# Antibody design against a PqqD family protein

The target is a PqqD family protein from Balneolaceae.

Target sequence: MLTNIDKKMTPDTIIKRTEKVLASSIGDELVMFDAEAGKYYGLNPVASNIWSLLDEPKSINELCDHLMNKFEITRENCIKEVIEFIPRLESKGLLEVVKNQE

Starting antibody Fv, with heavy (HC) and light (LC) chains each numbered sequentially: VH: QVQLVESGGGVVQPGRSLRLSCAASGFTFSNYLMHWVRQAPGKGLEWVAVMRSDGSLKDYVDSVKGRFTISRDNSKNTLYLQMNRLRAEDTAVYYCARVLLDVDPYFWELDLSGKFVWGQGTTVTVSS VL: DIQMTQSPSSLSASVGDRVTITCRASQGFPNSPGWYQQKPGKAPKRLIYAASNLESGVPSRFSGSGSGTEFTLTISSVQPEDFVTYYCLQADLFSWTFGGGTKVEIK

Predicted complex (target, then binder):
Amino acid sequence: MLTNIDKKMTPDTIIKRTEKVLASSIGDELVMFDAEAGKYYGLNPVASNIWSLLDEPKSINELCDHLMNKFEITRENCIKEVIEFIPRLESKGLLEVVKNQE
Amino acid sequence: QVQLVESGGGVVQPGRSLRLSCAASGFTFSNYLMHWVRQAPGKGLEWVAVMRSDGSLKDYVDSVKGRFTISRDNSKNTLYLQMNRLRAEDTAVYYCARVLLDVDPYFWELDLSGKFVWGQGTTVTVSS
Amino acid sequence: DIQMTQSPSSLSASVGDRVTITCRASQGFPNSPGWYQQKPGKAPKRLIYAASNLESGVPSRFSGSGSGTEFTLTISSVQPEDFVTYYCLQADLFSWTFGGGTKVEIK
Repeated sequence: MLTNIDKKMTPDTIIKRTEKVLASSIGDELVMFDAEAGKYYGLNPVASNIWSLLDEPKSINELCDHLMNKFEITRENCIKEVIEFIPRLESKGLLEVVKNQE
Repeated sequence: QVQLVESGGGVVQPGRSLRLSCAASGFTFSNYLMHWVRQAPGKGLEWVAVMRSDGSLKDYVDSVKGRFTISRDNSKNTLYLQMNRLRAEDTAVYYCARVLLDVDPYFWELDLSGKFVWGQGTTVTVSS
Repeated sequence: DIQMTQSPSSLSASVGDRVTITCRASQGFPNSPGWYQQKPGKAPKRLIYAASNLESGVPSRFSGSGSGTEFTLTISSVQPEDFVTYYCLQADLFSWTFGGGTKVEIK
């Protein structure tokens, strides 16, 4: 786990998802199991979309490009929502910020 | 200690109603998604109903939809099951259970390493 | 709707036998089932959680394994108190699905 995480995110910040969970869809939501932690997580529809987009690492701008093609939202509001979401799963070890050699 | 205590069971005639209660203690009840489960005499366990911590989502097994209503009062740490138009096949021991932590706006969390908590059960008998 | 097929529905064993009980889910799901023991007239008691984790206070003769859609409970050497009924439980997002149960009987 990266312990020296830059808490200040920008639209160019790269996010990647962990490979350590198993995920499956139930309706329009994802359920994930972290066997190491002994925990399940069920993501709401918004969080499920973001998780699915991170099949490869993406910047916050790239995430919003995809989300804006799918939903009626401004870039500014999309970035705000994504920046609010990412730390909630990062604290669980499910997402991480890719460090830019700083 | 985490504890769940069911009450309100009894013997009733078909078509009548009962209200079950489940008193919770030893944990922050308002943070958890709660379940009802039942077991008919000599039969296996059957899930009955679930309710989110804020009341925004309820779901039921098909055989009780339209007849049973799950509810909760977080200020009293109590879960309820209102059972209307009871039938003989509703005869069972009814358990409440706590499993899911449900406080994040983007996800729910279930910690399986923690203790699943079941009550002792309350018996409902529907007979003429 | 996820279906859990538990097999066998009953089995006969002698004290000291190895017993294996299987649960199969109708579709792949990331959560792993728990295993429960129920003595007559008592509430179910969890033995195993998340497929393979032994609950505190449960004898080491009980073990669980499996992944994906197939899971097993094994009793390595059945004791007299083990001749009771066992259930698997798959927790879904908003509902639980129990297997039909396996009654372990003395031969």

All structures and outcomes described here are computed predictions, and none has been measured in an experiment.

## CDR-H3 and the target's charged residues

Q: HC P105, in the CDR-H3 loop, hydrogen-bonds through its backbone to target N44. What does P105->K do?

A: Predicted affinity rises sharply, and this variant becomes the current lead. The lysine keeps the backbone bond and adds salt bridges to E81 and E84 on a target helix, while neighbouring HC Y106 gains a hydrogen bond to the backbone of target E81. The likely reason is that a long, positive side chain complements an acidic patch that proline cannot pair with.

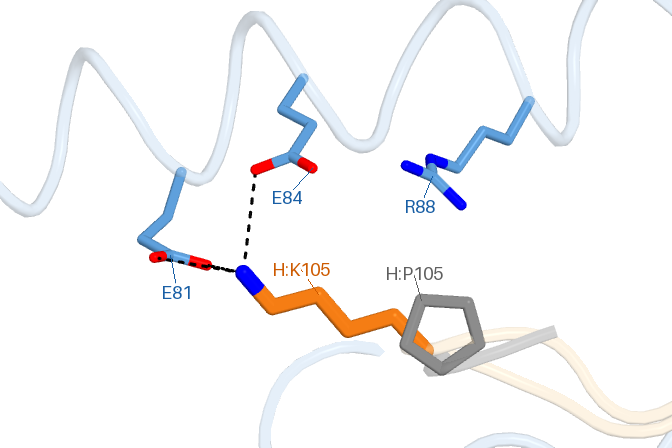
HC P105->K near target E81, E84 and R88, with the old side chain in gray, the new one in orange and target residues in blue. These views use one predicted model apiece and draw its polar contacts as dashes; the text follows the consensus of the predictions, so the two can differ.

Q: HC Y106 shares a backbone hydrogen bond with target N44, hydrogen-bonds to E81 and E84, and lies against E84, F85 and R88. How does Y106->M fare?

A: The variant is far inferior by the score and is dropped. It yields no reliable bound structure, so its contacts are unknown. A thin, flexible methionine probably cannot replace the broad ring resting on the helix.

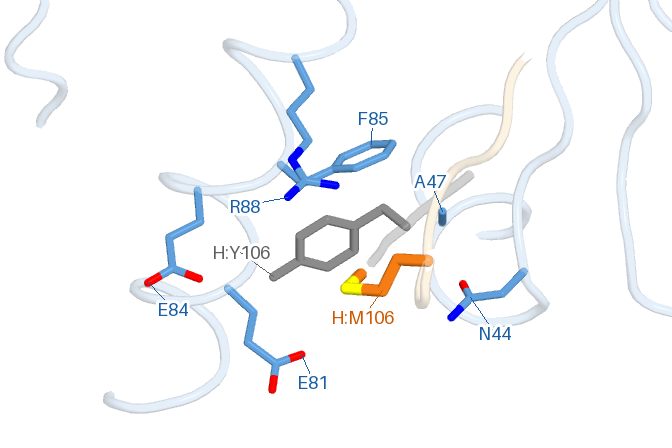
HC Y106->M with target N44, E81, E84, F85 and R88.

Q: HC R52 has no stable contact with the target, and HC D111 rests against target K39. What happens with R52->H and D111->Q together?

A: Predicted affinity falls, and the current lead stands. HC Q111 stays against target K39 and adds hydrogen bonds to the backbones of A37 and G38, while HC L112 gains contact with target F33. These added contacts do not explain the decline, and either mutation could be responsible.

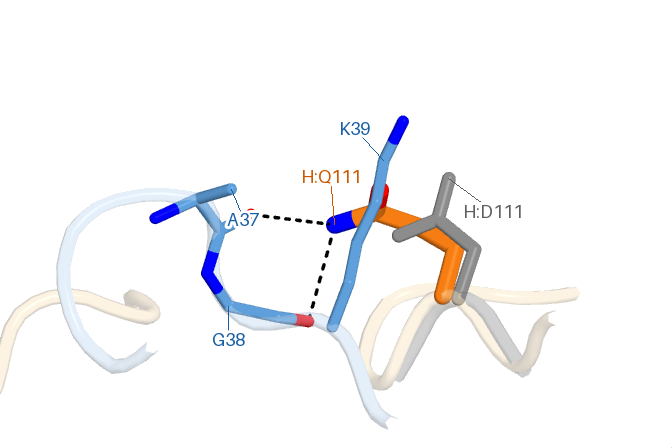
HC D111->Q beside target A37, G38 and K39.

Q: HC K105 forms salt bridges with target E81 and E84, and its backbone bonds to N44. What is the effect of K105->Y?

A: There is a steep fall in predicted affinity, so the lysine stays. The modelled complex is too uncertain to show where the tyrosine goes. Losing the charge opposite the acidic patch is a plausible cause, consistent with lysine's advantage over proline.

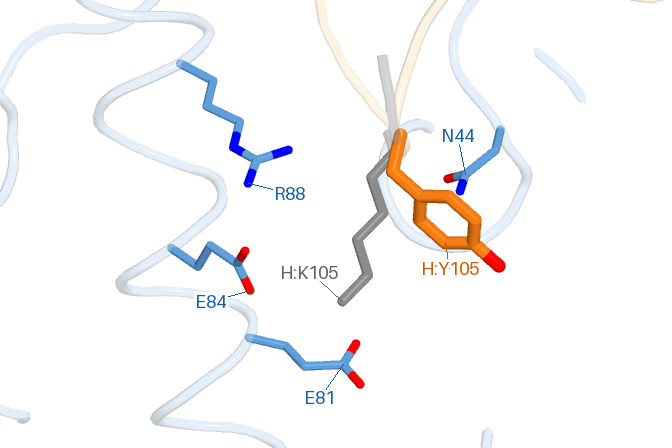
HC K105->Y with target N44, E81, E84 and R88.

## The target's strands and hydrophobic patches

Q: In the current lead, neither LC S32 in CDR-L1 nor LC D92 in CDR-L3 touches the target consistently. What comes of S32->Y with D92->T?

A: This variant is superior by the score, and both mutations are carried forward. LC Y32 settles against target L22 and F33, and its backbone hydrogen-bonds to Y40, while LC T92 makes no lasting contact. Elsewhere, LC P30 gains contact with target S24, and LC L93 loses contact with target Y40. Covering hydrophobic strand residues with a ring may explain the gain, though neither mutation is tested alone.

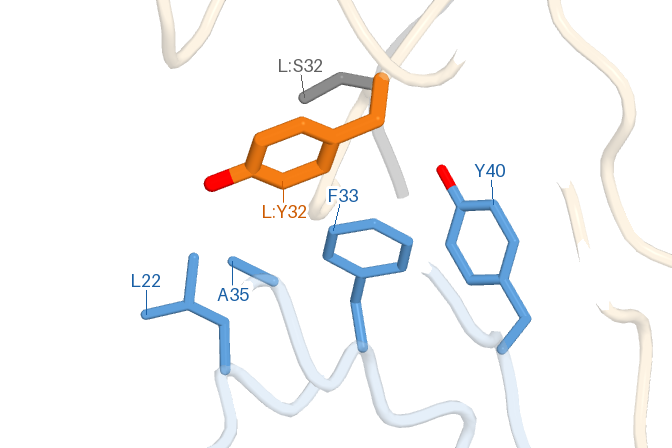
LC S32->Y with target L22, F33, A35 and Y40, the old binder superimposed on the new pose.

Q: HC F107 nestles among target Y41, L43, R88, L89 and K92, where strand meets helix, and HC D111 touches target K39. How do F107->W and D111->W perform together?

A: Predicted affinity falls a long way, and neither is kept. HC W107 reaches target F85 but loses K92, HC W111 remains against target K39, and LC P30 slips off target S24. The larger ring may fit poorly at HC 107, or tryptophan may be unwelcome at HC 111; this pair cannot distinguish the two.

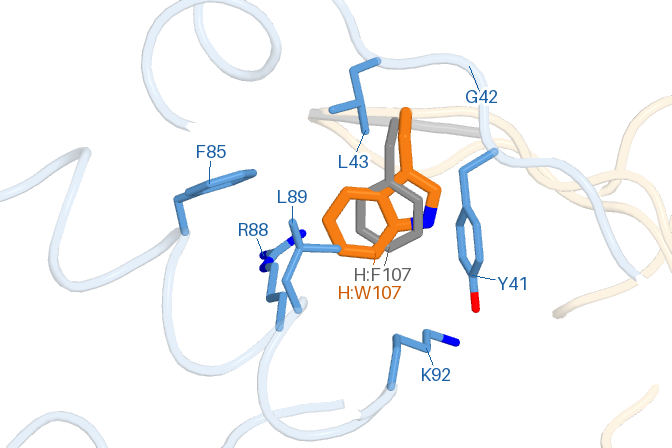
HC F107->W among target Y41, L43, F85, R88, L89 and K92.

Q: HC E109 lies against target K39 and Y41 and forms salt bridges with K39 and K92. HC D111 also touches target K39. What follows from E109->V plus D111->N?

A: The variant is about level by the score, so the current lead is retained. HC V109 still touches target K39 and Y41, without the salt bridges, and HC N111 stays against target K39. Those charge pairs may contribute little, perhaps because water competes for them, although the mutations could also offset each other.

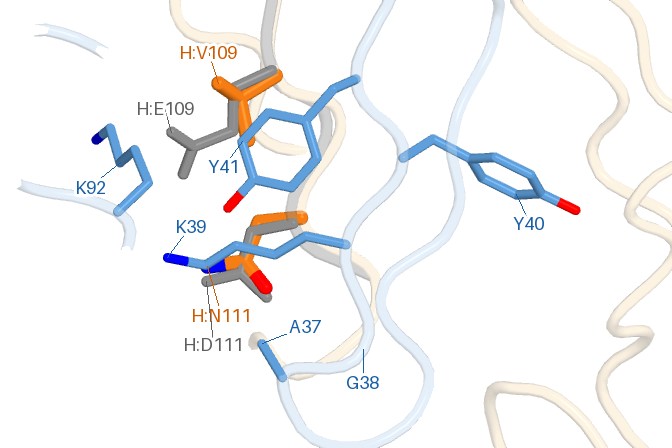
HC E109->V and D111->N with target K39, Y41, K92 and nearby residues.

## Around target A37, G38 and K39

Q: Within CDR-H3, HC L100 has no persistent target contact, and HC S113 only grazes target G38. What do L100->R and S113->A bring?

A: Predicted affinity rises, and the pair joins the current lead. HC R100 makes no stable contact either, and HC A113 merely brushes target A37 and G38. The contacts do not account for the gain. An effect on loop shape is possible, but cannot be assigned to either mutation.

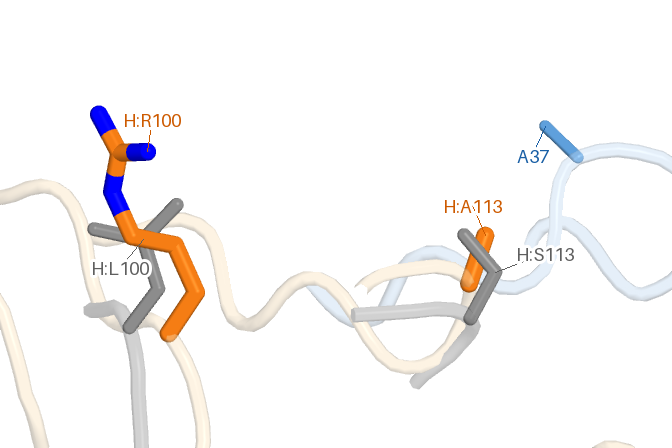
HC S113->A and L100->R, shown with target A37.

Q: HC L112 sits against target G38, and their backbones are hydrogen-bonded. How does L112->I compare?

A: Predicted affinity is essentially unchanged, and leucine is kept. Isoleucine preserves the hold on target G38 and also reaches F33, while HC A113 comes to rest against target G38. The backbone bond, available to either residue, may matter more than the extra packing.

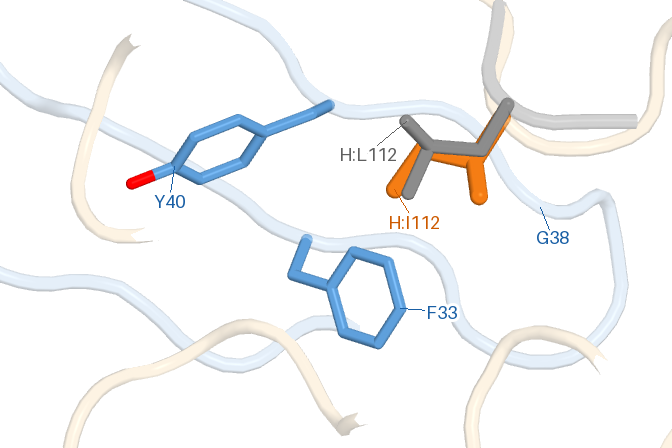
HC L112->I beside target F33, G38 and Y40.

Q: In the current lead, HC D111 now forms a salt bridge with target K39. What does D111->N do on its own?

A: By the score the two designs are about equal, and aspartate remains. Asparagine touches target K39 without the salt bridge. This suggests more directly that a negative charge here is dispensable.

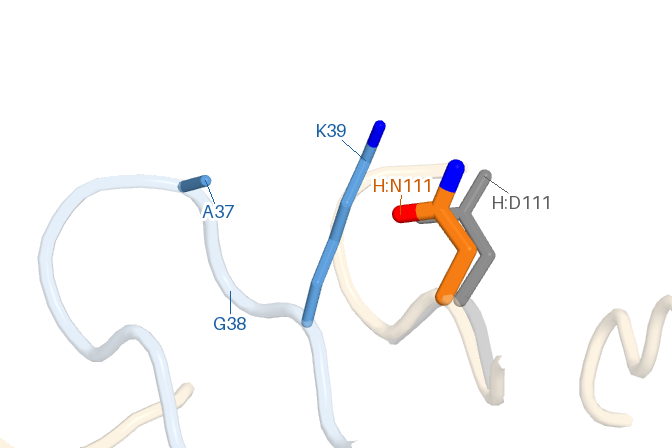
HC D111->N with target A37, G38 and K39.

Q: HC D111 pairs with target K39, whereas HC K115, further along CDR-H3, has no regular contact with the target. What if D111->N is combined with K115->T?

A: The combination is inferior by the score and is set aside. HC N111 again touches target K39, HC T115 makes no stable contact, and LC P30 loses target S24. Since D111->N alone is neutral, the loss points to K115->T, at least in this pairing. The lysine may support the loop's conformation indirectly.

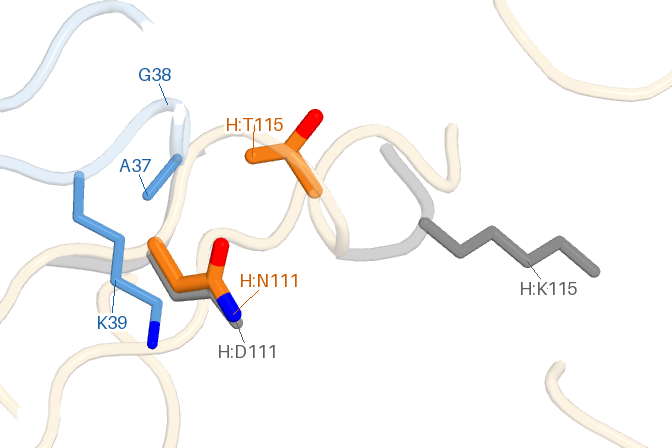
HC D111->N and K115->T, shown with target A37, G38 and K39.

## The target's helix and its Y40 strand

Q: HC K105 bonds through its backbone to target N44 and pairs with E81 and E84, while LC P30 lies on target S24 and V31. What results from HC K105->R with LC P30->T?

A: Predicted affinity falls sharply, leaving the current lead in place. Arginine keeps the lysine's contacts, but HC Y106 loses its bond to the backbone of target E81. LC T30 trades target S24 and V31 for contact with L22 and a backbone hydrogen bond to Y40. Removing proline may loosen CDR-L1, or the bulkier arginine may disturb its neighbour; their effects are not separated.

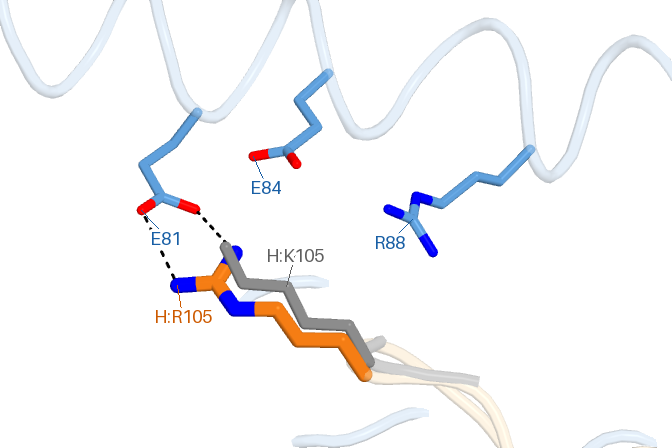
HC K105->R near target E81, E84 and R88.

Q: The ring of HC F107 contacts target Y41, L43, R88, L89 and K92. Where does F107->Q leave the design?

A: It is inferior by the score, so phenylalanine stays. Glutamine only skims target G42, L43, R88, L89 and K92. HC W108 gains a hydrogen bond to target E29, and LC Y32 loses target L22. A smaller, polar side chain probably leaves this largely hydrophobic site underfilled.

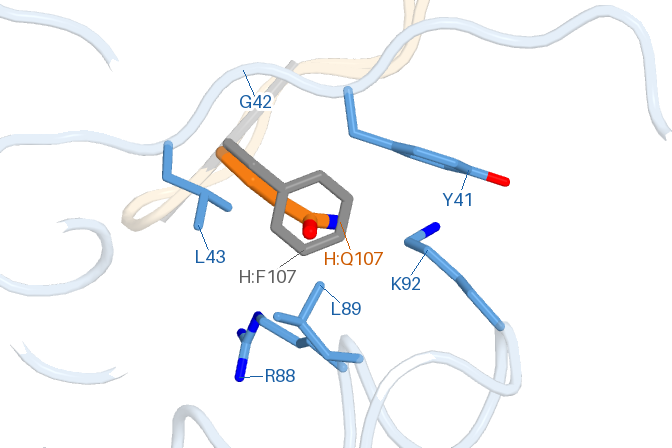
HC F107->Q among target Y41, G42, L43, R88, L89 and K92.

Q: HC L110 lies against target Y40 and pairs with its backbone, and LC A50 in CDR-L2 touches target F33. What is the outcome of HC L110->E with LC A50->P?

A: A large fall in predicted affinity rules out the pair. No dependable binding geometry emerges, so any explanation is tentative. Glutamate puts a charge where leucine meets an aromatic ring, and proline could distort CDR-L2; either or both may be at fault.

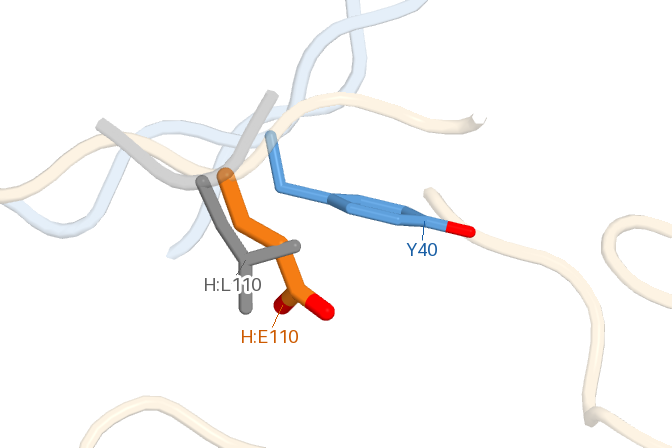
HC L110->E beside target Y40.

Q: HC L110 meets target Y40 through both backbone and side chain. What about L110->V alone?

A: By the score this variant is far inferior, and leucine is retained. Valine keeps the backbone bond and still touches target Y40, so the contacts alone do not explain the loss. Its shorter, beta-branched side chain may cover the ring less well.

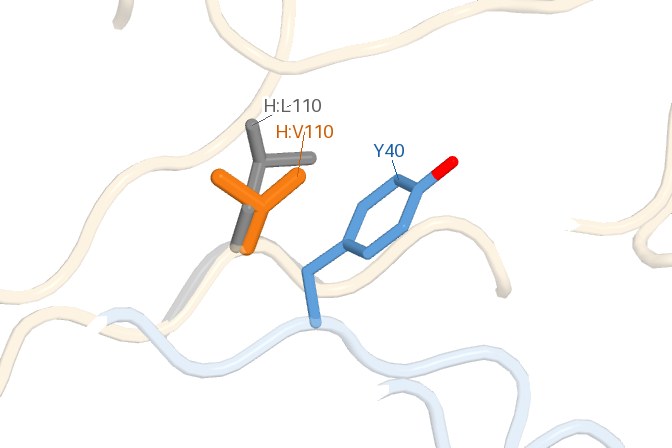
HC L110->V beside target Y40.

Q: HC Y106 hydrogen-bonds to target N44, E81 and E84 and leans on E84, F85 and R88. HC F107 sits among target Y41, L43, R88, L89 and K92. What happens with Y106->F and F107->Y?

A: Predicted affinity holds about steady, and the current lead is unchanged. HC F106 loses the hydrogen bonds to target E81 and E84, keeps its other contacts and adds A47. HC Y107 touches the same residues as the phenylalanine it replaces. HC K105 gains packing against target E84, as does LC F29 against target Y40. The rings seem to matter more than the hydroxyl, unless the mutations compensate for each other.

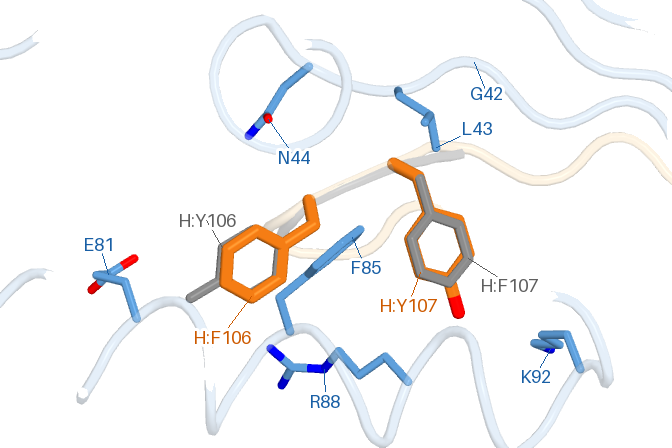
HC Y106->F and F107->Y with target L43, N44, E81, F85, R88 and K92.

## The whole interface

The best design carries HC L100->R, P105->K and S113->A, together with LC S32->Y and D92->T. It is far superior to the starting design by the score, and its interface is predicted with confidence.

Final sequence: VH: QVQLVESGGGVVQPGRSLRLSCAASGFTFSNYLMHWVRQAPGKGLEWVAVMRSDGSLKDYVDSVKGRFTISRDNSKNTLYLQMNRLRAEDTAVYYCARVRLDVDKYFWELDLAGKFVWGQGTTVTVSS VL: DIQMTQSPSSLSASVGDRVTITCRASQGFPNYPGWYQQKPGKAPKRLIYAASNLESGVPSRFSGSGSGTEFTLTISSVQPEDFVTYYCLQATLFSWTFGGGTKVEIK

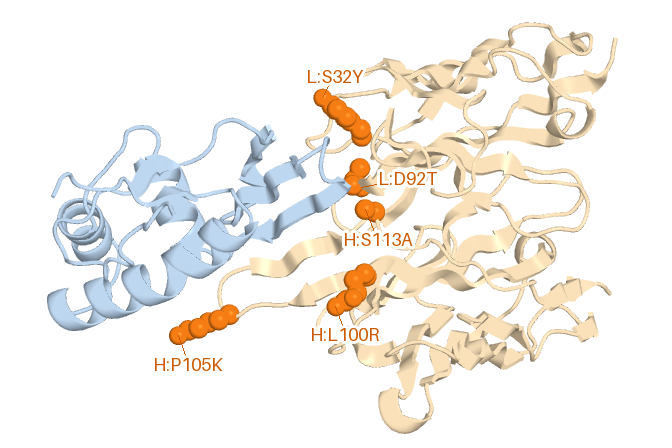
The whole final complex, with the target in pale blue, the binder in pale orange and side chains that differ from the start as orange spheres.

The predictions favor a CDR-H3 whose backbone pairs with target N44, G42, Y40 and G38, through HC Y106, W108, L110 and L112 respectively. Along that loop, they favor lysine at HC 105 facing target E81 and E84, phenylalanine or tyrosine rings at HC 106 and 107 against the helix and adjoining strand, and leucine at HC 110 on target Y40. LC Y32 over target L22 and F33 is favored in company with LC T92, and HC R100 and A113 are likewise favored as a pair. The acidic charges at HC 109 and 111 appear optional, and HC 112 accepts isoleucine.

The predictions argue against tyrosine or proline at HC 105, non-aromatic replacements at HC 106 or 107, and even the modest change to valine at HC 110. HC K115 seems worth keeping despite its lack of direct contact. Tryptophans at HC 107 and 111, HC H52 with Q111, HC R105 with LC T30, and HC E110 with LC P50 are all disfavored as pairs, with the share of each mutation unresolved.